The target is a plasmid stabilization system protein from Chitinophagaceae.

Target sequence: MSFRLDFHEEVAGDYQEAYTFYENAKGGLGDRFLKMVRVKLEQIAKNPEAFSQKTKSGYREAAIEIFPYIIVYKLYKKKKIVFVNSVIHQKKHPRKRTRK

Starting nanobody, numbered sequentially along the chain: QVQLQESGGGLVQAGGSLRLSCAASERYLILYSRGWFRQAPGREREFLAQISPSGKKTYYAESVKDRTTISRDNAKNTVYLEMNNLNADDTGIYFCAAGGGGPATSPSEYDYWGQGTQVTVSS

Structure prediction before any mutation:
């Protein structure tokens, strides 16, 4: 049974920023990035505990394939919700990977 | 399986307004640009408007730009089209679509399409 995905309101902006960067670097690369994000989100929804918990507050990180980006999310197991907090570059400082 | 569902079509009087909604089944469609197209009988599918994933950038066909507004509510995974001052040339089937993250006016740039909703403008 897949978990429901919910998203922090700024995630669309995170994604759009990265998409624009890759399309500027090479036409079609942004669409490839979109595909890899989608694939990872589907994997998270099917098995949200497959990716390790990184903080005491319960945030988990899943690496997007091919691209140096991660999906930061929190699992609400009783409600069967995966809350996607951010989509960010893997070199971003850990304290800046989550939103308040 | 991605599904897009238009609603809000039907019969509208000339000079009136159109308000369409497009709900998406998959939550990750908030990552996609969304667009609206229409098709009159015997004509090609015509681009009307597009909105970026964040909702901060909008693009309009020149022919409808002064009377059309696209918006989105990512919490509801829904995109809206408002069009004012309708006339008979606005009669057709209205489609919503989802594509990549960048600007796009060609139907070939959109991966997912709704079934369409009929809008008929009476005089």
């Amino acid at each position: 049974m897949s978990f429901r995905l919910d998203f922090h309101e700024e995630v669309a902006g995170d994604y759009q920023e990265a998409y624009t960067f890759y399309e500027n670097a090479k036409g079609g690369l942004g669409d490839r990035f979109l595909k890899m994000v989608r694939v990872k989100l589907e994997q998270i929804a099917k098995n949200p505990e497959a990716f390790s918990q990184k903080t005491k507050s319960g945030y988990r990180e899943a690496a997007i394939e091919i691209f140096p980006y991660i999906i930061v999310y929190k699992l609400y197991k009783k409600k069967k919700i995966v809350f996607v907090n951010s989509v960010i570059h893997q070199k971003k400082h850990p304290r800046k990977r989550t939103r308040k | 399986q991605v599904q897009l569902q238009e609603s809000g079509g039907g019969l509208v009087q000339a000079g009136g307004s159109l308000r369409l909604s497009c709900a998406a089944s998959e939550r990750y469609l908030i990552l996609y640009s969304r667009g609206w197209f229409r098709q009159a009988p015997g004509r090609e599918r015509e681009f009307l408007a597009q909105i970026s994933p964040s909702g901060k950038k909008t693009y309009y066909a020149e022919s409808v730009k002064d009377r059309t507004t696209i918006s989105r509510d990512n919490a509801k995974n829904t995109v809206y089209l408002e069009m004012n001052n309708l006339n008979a040339d606005d009669t057709g089937i209205y489609f919503c679509a989802a594509g990549g993250g960048g600007p796009a006016t060609s139907p070939s740039e959109y991966d997912y399409w709704g079934q369409g909703t009929q809008v008929t403008v009476s005089s």

All structures and binding effects described here are computed predictions rather than measurements.

## Design 1: position 102

Gly102 to Arg replaces a CDR3 residue that only grazes the target's Tyr19. Predicted binding is much weaker, so the starting nanobody remains the template. The variant cannot be placed reliably on the target, leaving no contacts to explain the loss.

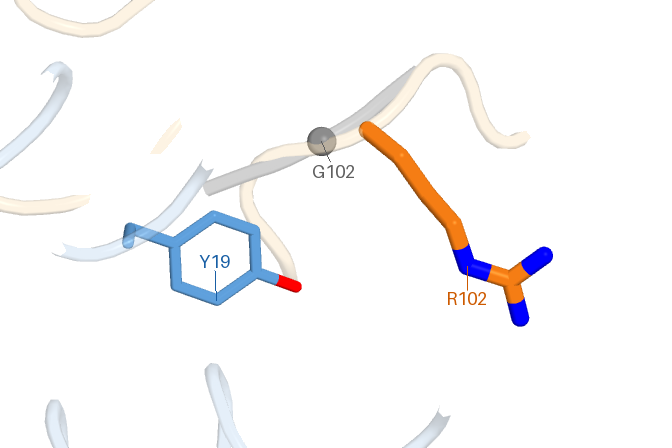
Gly102 to Arg overlaid on the template's pose near Tyr19, with the old residue gray, the new one orange and the target blue. Only one of the repeated predictions is pictured each time, with dashes for its possible hydrogen bonds; only those that persist from model to model count as bonds in the text.

## Design 2: positions 28 and 31

Tyr28 to Arg and Leu31 to Ile both alter CDR1. The tyrosine rests against the target's Arg38 and hydrogen-bonds to its Glu42, while the leucine touches its Tyr15. This design is expected to be a far weaker binder, and its pose is uncertain. Repulsion from Arg38 is plausible, but either mutation could be responsible.

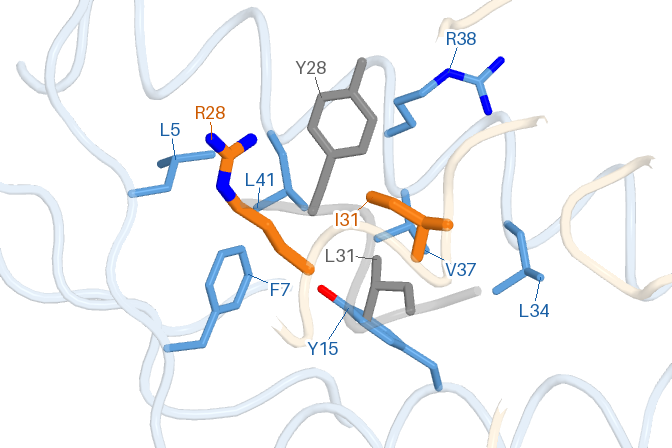
Tyr28 to Arg and Leu31 to Ile, with target residues including Tyr15 and Arg38.

## Design 3: positions 30 and 54

Ile30 to Leu reshapes a contact with the target's Phe7. Ser54 to Asn changes a CDR2 residue that hydrogen-bonds to the target's Gln16 through both backbone and side chain. Predicted binding is reduced. No dependable pose emerges, and the two effects cannot be separated.

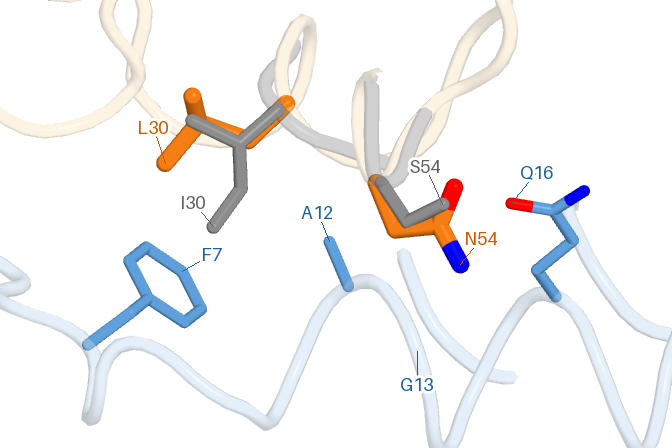
Ile30 to Leu and Ser54 to Asn overlaid on the template's pose, near Phe7 and Gln16.

## Design 4: position 32

Tyr32 to Arg removes a ring that lies against the target's Leu34. The variant is predicted to bind much more weakly. Its placement is unresolved, but a charged chain is probably a poor substitute for an aromatic face beside leucine.

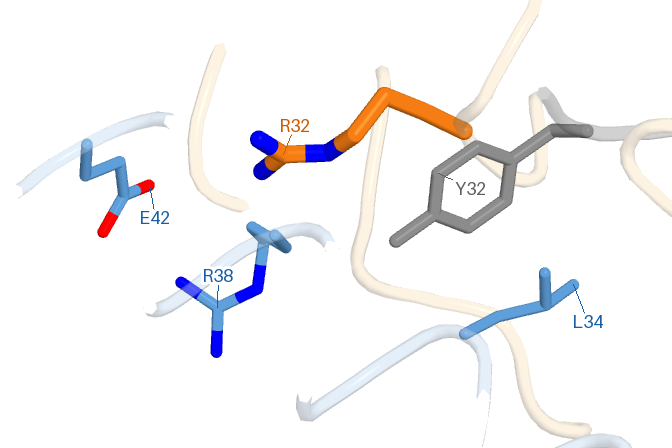
Tyr32 to Arg, with the target's Leu34, Arg38 and Glu42.

## Design 5: positions 27 and 101

Arg27 to Ser is paired with Gly101 to Leu. The arginine lies along the target's Leu5 and Phe7, hydrogen-bonds to the Leu5 backbone and forms a salt bridge with Asp6, despite the like-charged Arg4 nearby. The glycine brushes the target's Tyr15, Tyr19 and Asp31. Predicted binding is weaker, with no trustworthy pose. Lost strand contacts or crowding at position 101 could account for it.

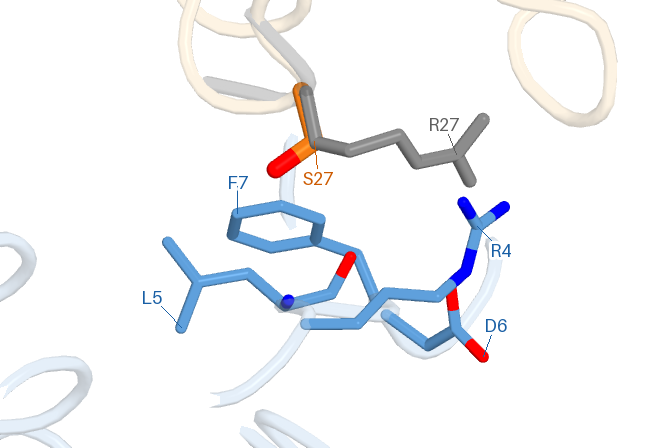
Arg27 to Ser overlaid on the template's pose, beside the target's Arg4 through Phe7.

## Design 6: position 28

Tyr28 to Phe deletes only the hydroxyl from the ring that meets the target's Arg38 and Glu42. The result is expected to be a weaker binder. Although the pose is uncertain, this single mutation suggests that the hydrogen bond to Glu42 matters.

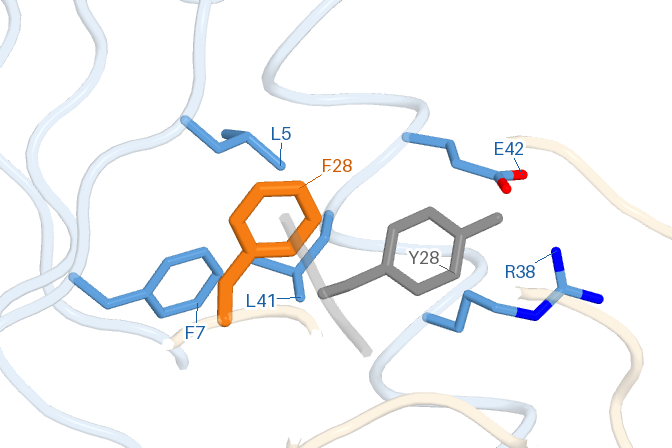
Tyr28 to Phe, with target residues including Arg38 and Glu42.

## Design 7: positions 52 and 54

Ser52 to Leu and Ser54 to Ala replace two serines facing the target's Gln16, the first hardly reaching it and the second hydrogen-bonded to it. Predicted binding is improved, and this becomes the template. Leu52 now leans against Gln16, while Ala54 keeps the backbone hydrogen bond. The added packing may outweigh the lost hydroxyl, though neither mutation is tested alone.

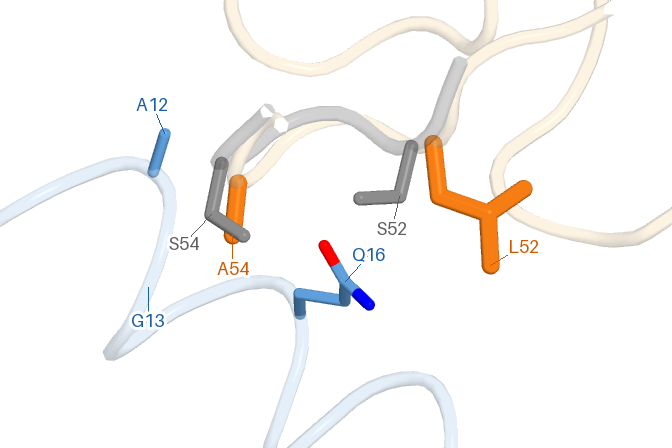
Ser52 to Leu and Ser54 to Ala, with the target's Ala12, Gly13 and Gln16.

## Design 8: position 102

Gly102 to Arg returns, now in a template where the glycine makes a backbone hydrogen bond to the target's Tyr19. The design is predicted to bind more tightly, and the mutation is kept.

Arg102 hydrogen-bonds to Tyr19 and forms salt bridges with the target's Glu23 and Asp31, so charge complementarity is the likely gain. The binder's Leu31 also reaches the target's Val37. The contrast with design 1 shows that background matters: perhaps the CDR2 mutations settle the nanobody where arginine can reach these acids.

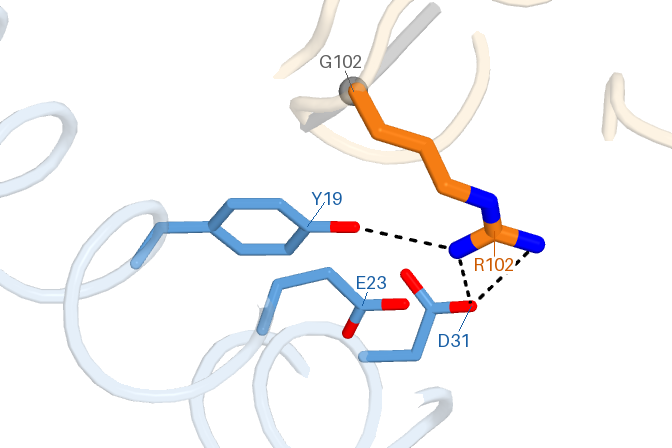
Gly102 to Arg, with the target's Tyr19, Glu23 and Asp31.

## Design 9: positions 52 and 102

Leu52 to Phe enlarges the side chain against the target's Gln16, and Arg102 to Asp reverses the charge facing its Glu23 and Asp31. Predicted binding is greatly reduced. Phe52 still meets Gln16, but Asp102 only skims Tyr19 and Glu23, and the binder's Arg27 loses the target's Leu5. Putting an acid among acids is the likelier culprit.

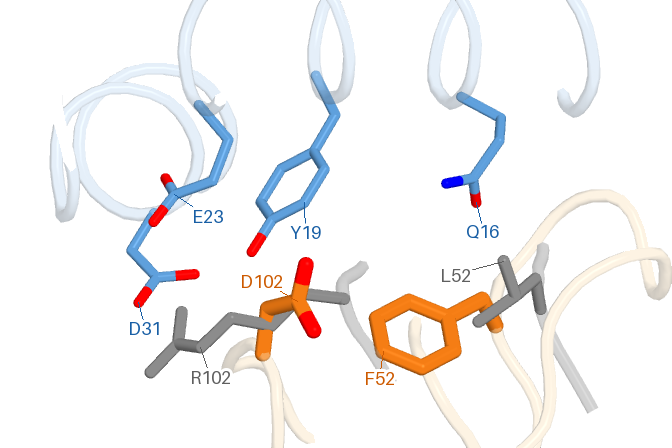
Leu52 to Phe and Arg102 to Asp, with the target's Gln16, Tyr19, Glu23 and Asp31.

## Design 10: positions 54 and 102

Ala54 to Leu adds bulk where the binder's backbone bonds to the target's Gln16, while Arg102 to Ser shortens the residue bridging its Glu23 and Asp31. The variant is expected to be a much weaker binder and has no reliable pose. Serine cannot form those salt bridges, and leucine may crowd the helix.

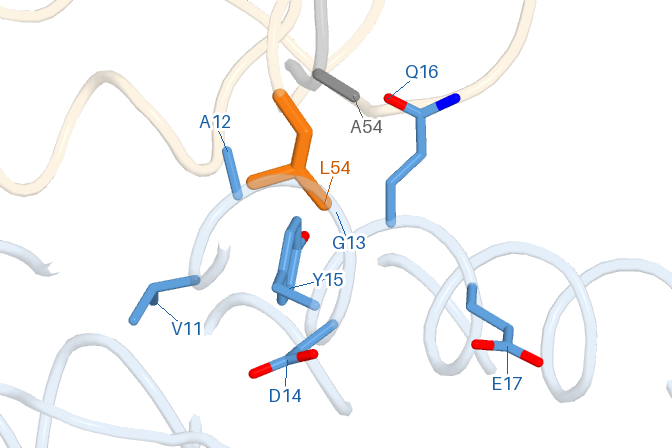
Ala54 to Leu overlaid on the template's pose, beside the target's Val11 through Glu17.

## Design 11: positions 28 and 102

Tyr28 to Leu removes the ring against the target's Arg38 and Glu42, and Arg102 to Pro removes the charge beside its Glu23 and Asp31. Predicted binding is far weaker. Leu28 makes only glancing contact with the target's Phe7 and Leu41, and Pro102 rests on Tyr19. A new salt bridge from the binder's Asp111 to Arg38 apparently cannot offset the losses.

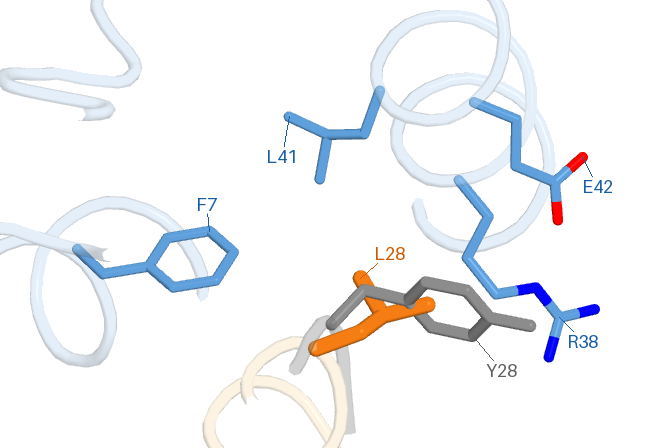
Tyr28 to Leu, with the target's Phe7, Arg38, Leu41 and Glu42.

## Design 12: positions 27 and 101

Arg27 to Ser shortens the residue along the target's Leu5, Asp6 and Phe7. Gly101 to Phe adds a ring where the backbone hydrogen-bonds to its Tyr19. The pair is predicted to bind much more weakly.

Ser27 hydrogen-bonds to Leu5 and Asp6 but lacks the packing and salt bridge. Phe101 contacts the target's Tyr15, Tyr19 and Leu34, while the binder's Tyr32 loses Leu34 and Tyr28 loses Arg38. The new ring may gain its contacts by displacing CDR1.

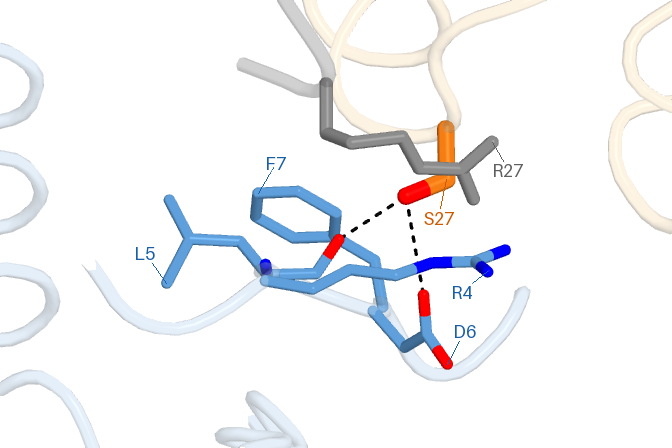
Arg27 to Ser, beside the target's Arg4, Leu5, Asp6 and Phe7.

## Design 13: positions 27 and 30

Arg27 to Ile and Ile30 to Ser change two residues touching the target's Phe7, the arginine also bonding to Leu5 and Asp6. Predicted binding is sharply reduced. Ile27 retains the packing without the polar links, and Ser30 scarcely reaches Phe7. The binder's Leu31 trades the target's Val37 for Phe7, Val11 and Ala12, perhaps filling space vacated by Ile30.

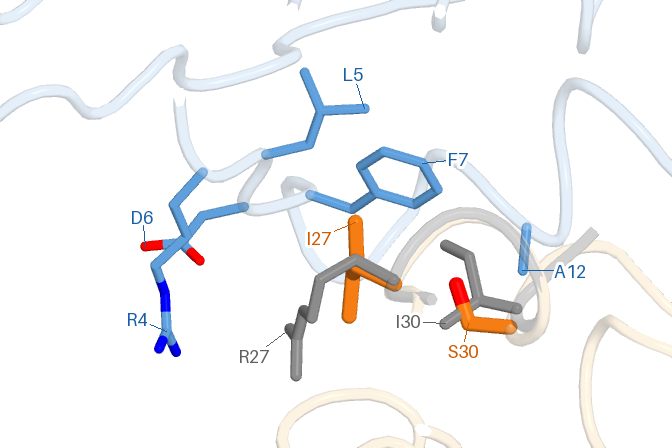
Arg27 to Ile and Ile30 to Ser, with the target's Arg4 through Phe7 and Ala12.

## Design 14: positions 29 and 99

Leu29 to Phe and Gly99 to Ser alter CDR1 and CDR3 residues with no lasting target contact. Predicted binding is stronger, and both mutations join the template. Neither new residue engages the target, so contacts do not explain the gain. Support for the loop conformations is one possibility.

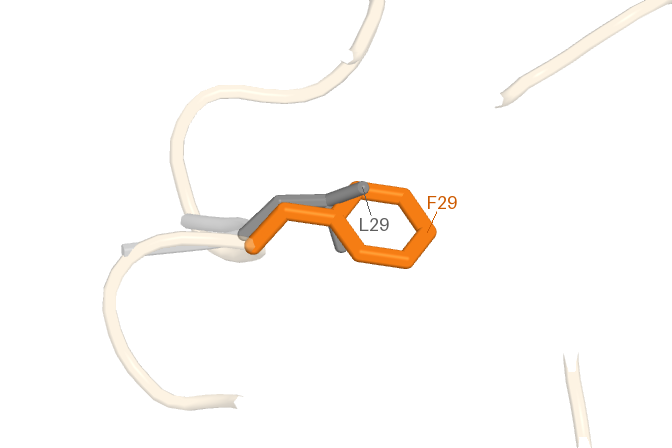
Leu29 to Phe, with no target residue close enough to draw.

## Design 15: positions 32 and 100

Tyr32 to Asn replaces a ring that covers the target's Leu34 and now hydrogen-bonds to its Arg38. Gly100 to Asn changes a residue lightly touching the target's Tyr19, Asp31 and Leu34. This design is expected to be a far weaker binder. Asn100 meets Tyr19 and hydrogen-bonds to Asp31, but Asn32 disengages, and the binder's Leu31 loses Leu34 and Val37. Uncovering that hydrophobic patch probably costs more than Asn100 supplies.

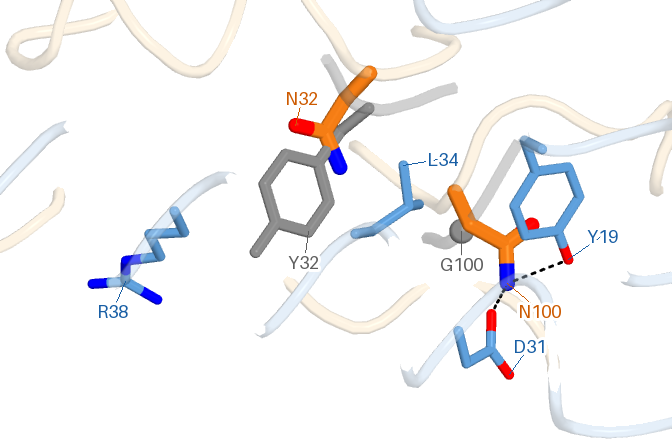
Tyr32 to Asn and Gly100 to Asn, with the target's Tyr19, Asp31, Leu34 and Arg38.

## Design 16: positions 28 and 53

Tyr28 to Leu is combined with Pro53 to Val. The tyrosine lies against the target's Arg38 and Glu42, the proline against its Tyr15 and Gln16. Predicted binding is much weaker. Leu28 settles on the target's Leu41 instead, and Val53 trades proline's packing for a backbone hydrogen bond to Gln16. The binder's Leu31 also loses Leu34 and Val37, suggesting a poorer fit overall.

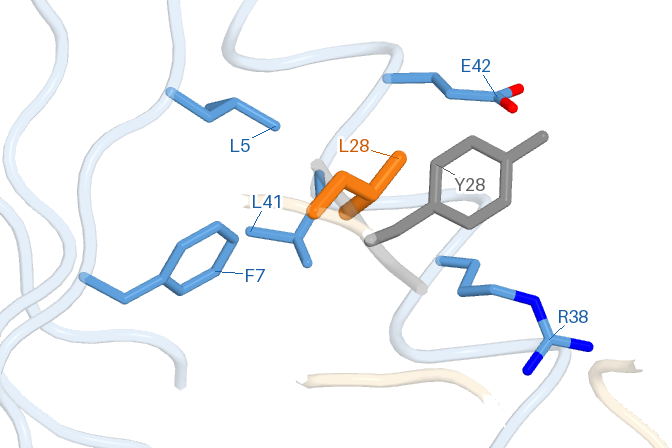
Tyr28 to Leu, with target residues including Arg38, Leu41 and Glu42.

## Design 17: positions 28 and 52

Tyr28 to Trp enlarges the ring against the target's Arg38 and Glu42, and Leu52 to Met changes the contact with its Gln16. The design is predicted to bind more tightly and becomes the template.

Trp28 keeps both contacts and hydrogen-bonds to Glu42, whereas Met52 only brushes Gln16. The binder's Leu31 exchanges the target's Leu34 for Arg38 and gains a backbone hydrogen bond to Tyr15. Tryptophan, offering both a broad face and a donor, is the likelier contributor, although it is not isolated.

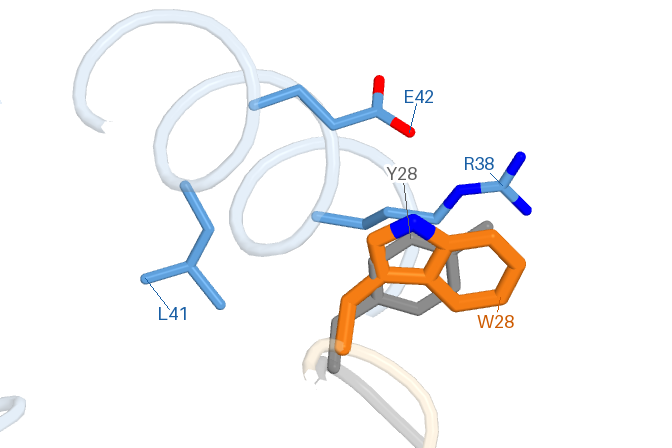
Tyr28 to Trp, with the target's Arg38, Leu41 and Glu42.

## What the target wants

Design 17 is the best overall, carrying Trp28, Phe29, Met52, Ala54, Ser99 and Arg102. Its modelled interface is confident, and it is expected to be a much stronger binder than the starting nanobody.

Final sequence: QVQLQESGGGLVQAGGSLRLSCAASERWFILYSRGWFRQAPGREREFLAQIMPAGKKTYYAESVKDRTTISRDNAKNTVYLEMNNLNADDTGIYFCAASGGRPATSPSEYDYWGQGTQVTVSS

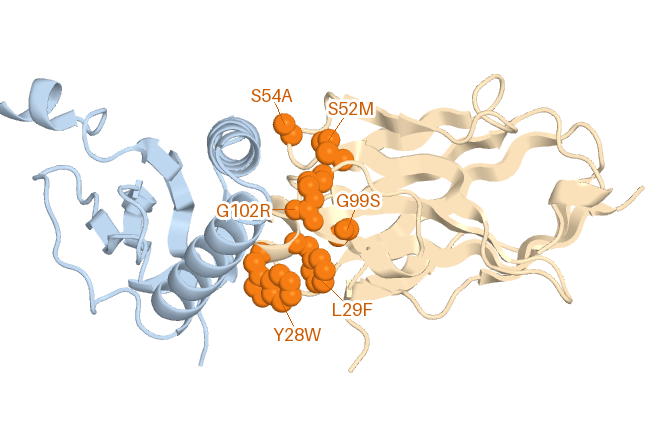
The final complex, with the target pale blue, the binder pale orange and mutated side chains as orange spheres.

In CDR1, the predictions favor an aromatic hydrogen-bond donor at position 28 for the target's Arg38 and Glu42, and tyrosine at 32 for its Leu34 and Arg38. Hydrophobic Ile30 and Leu31 cover the target's Phe7, Tyr15, Val37 and Leu41. Arg27 holds the target's strand at Leu5, though its Asp6 salt bridge is absent from the final model.

In CDR2, they favor Pro53 and a small residue at 54 against the target's Tyr15 and Gln16, with leucine or methionine at 52. In CDR3, Gly101 and Arg102 engage the target's Tyr19, and Tyr112 bonds to its Arg38. Given the altered CDR2, Arg102's positive charge suits the target's Glu23 and Asp31.

The predictions disfavor losing the ring or donor at 28, replacing Tyr32 or Arg27, enlarging 54 or 101, and neutralizing or reversing the charge at 102. Most of these warnings come from paired mutations, so the individual assignments remain inferences.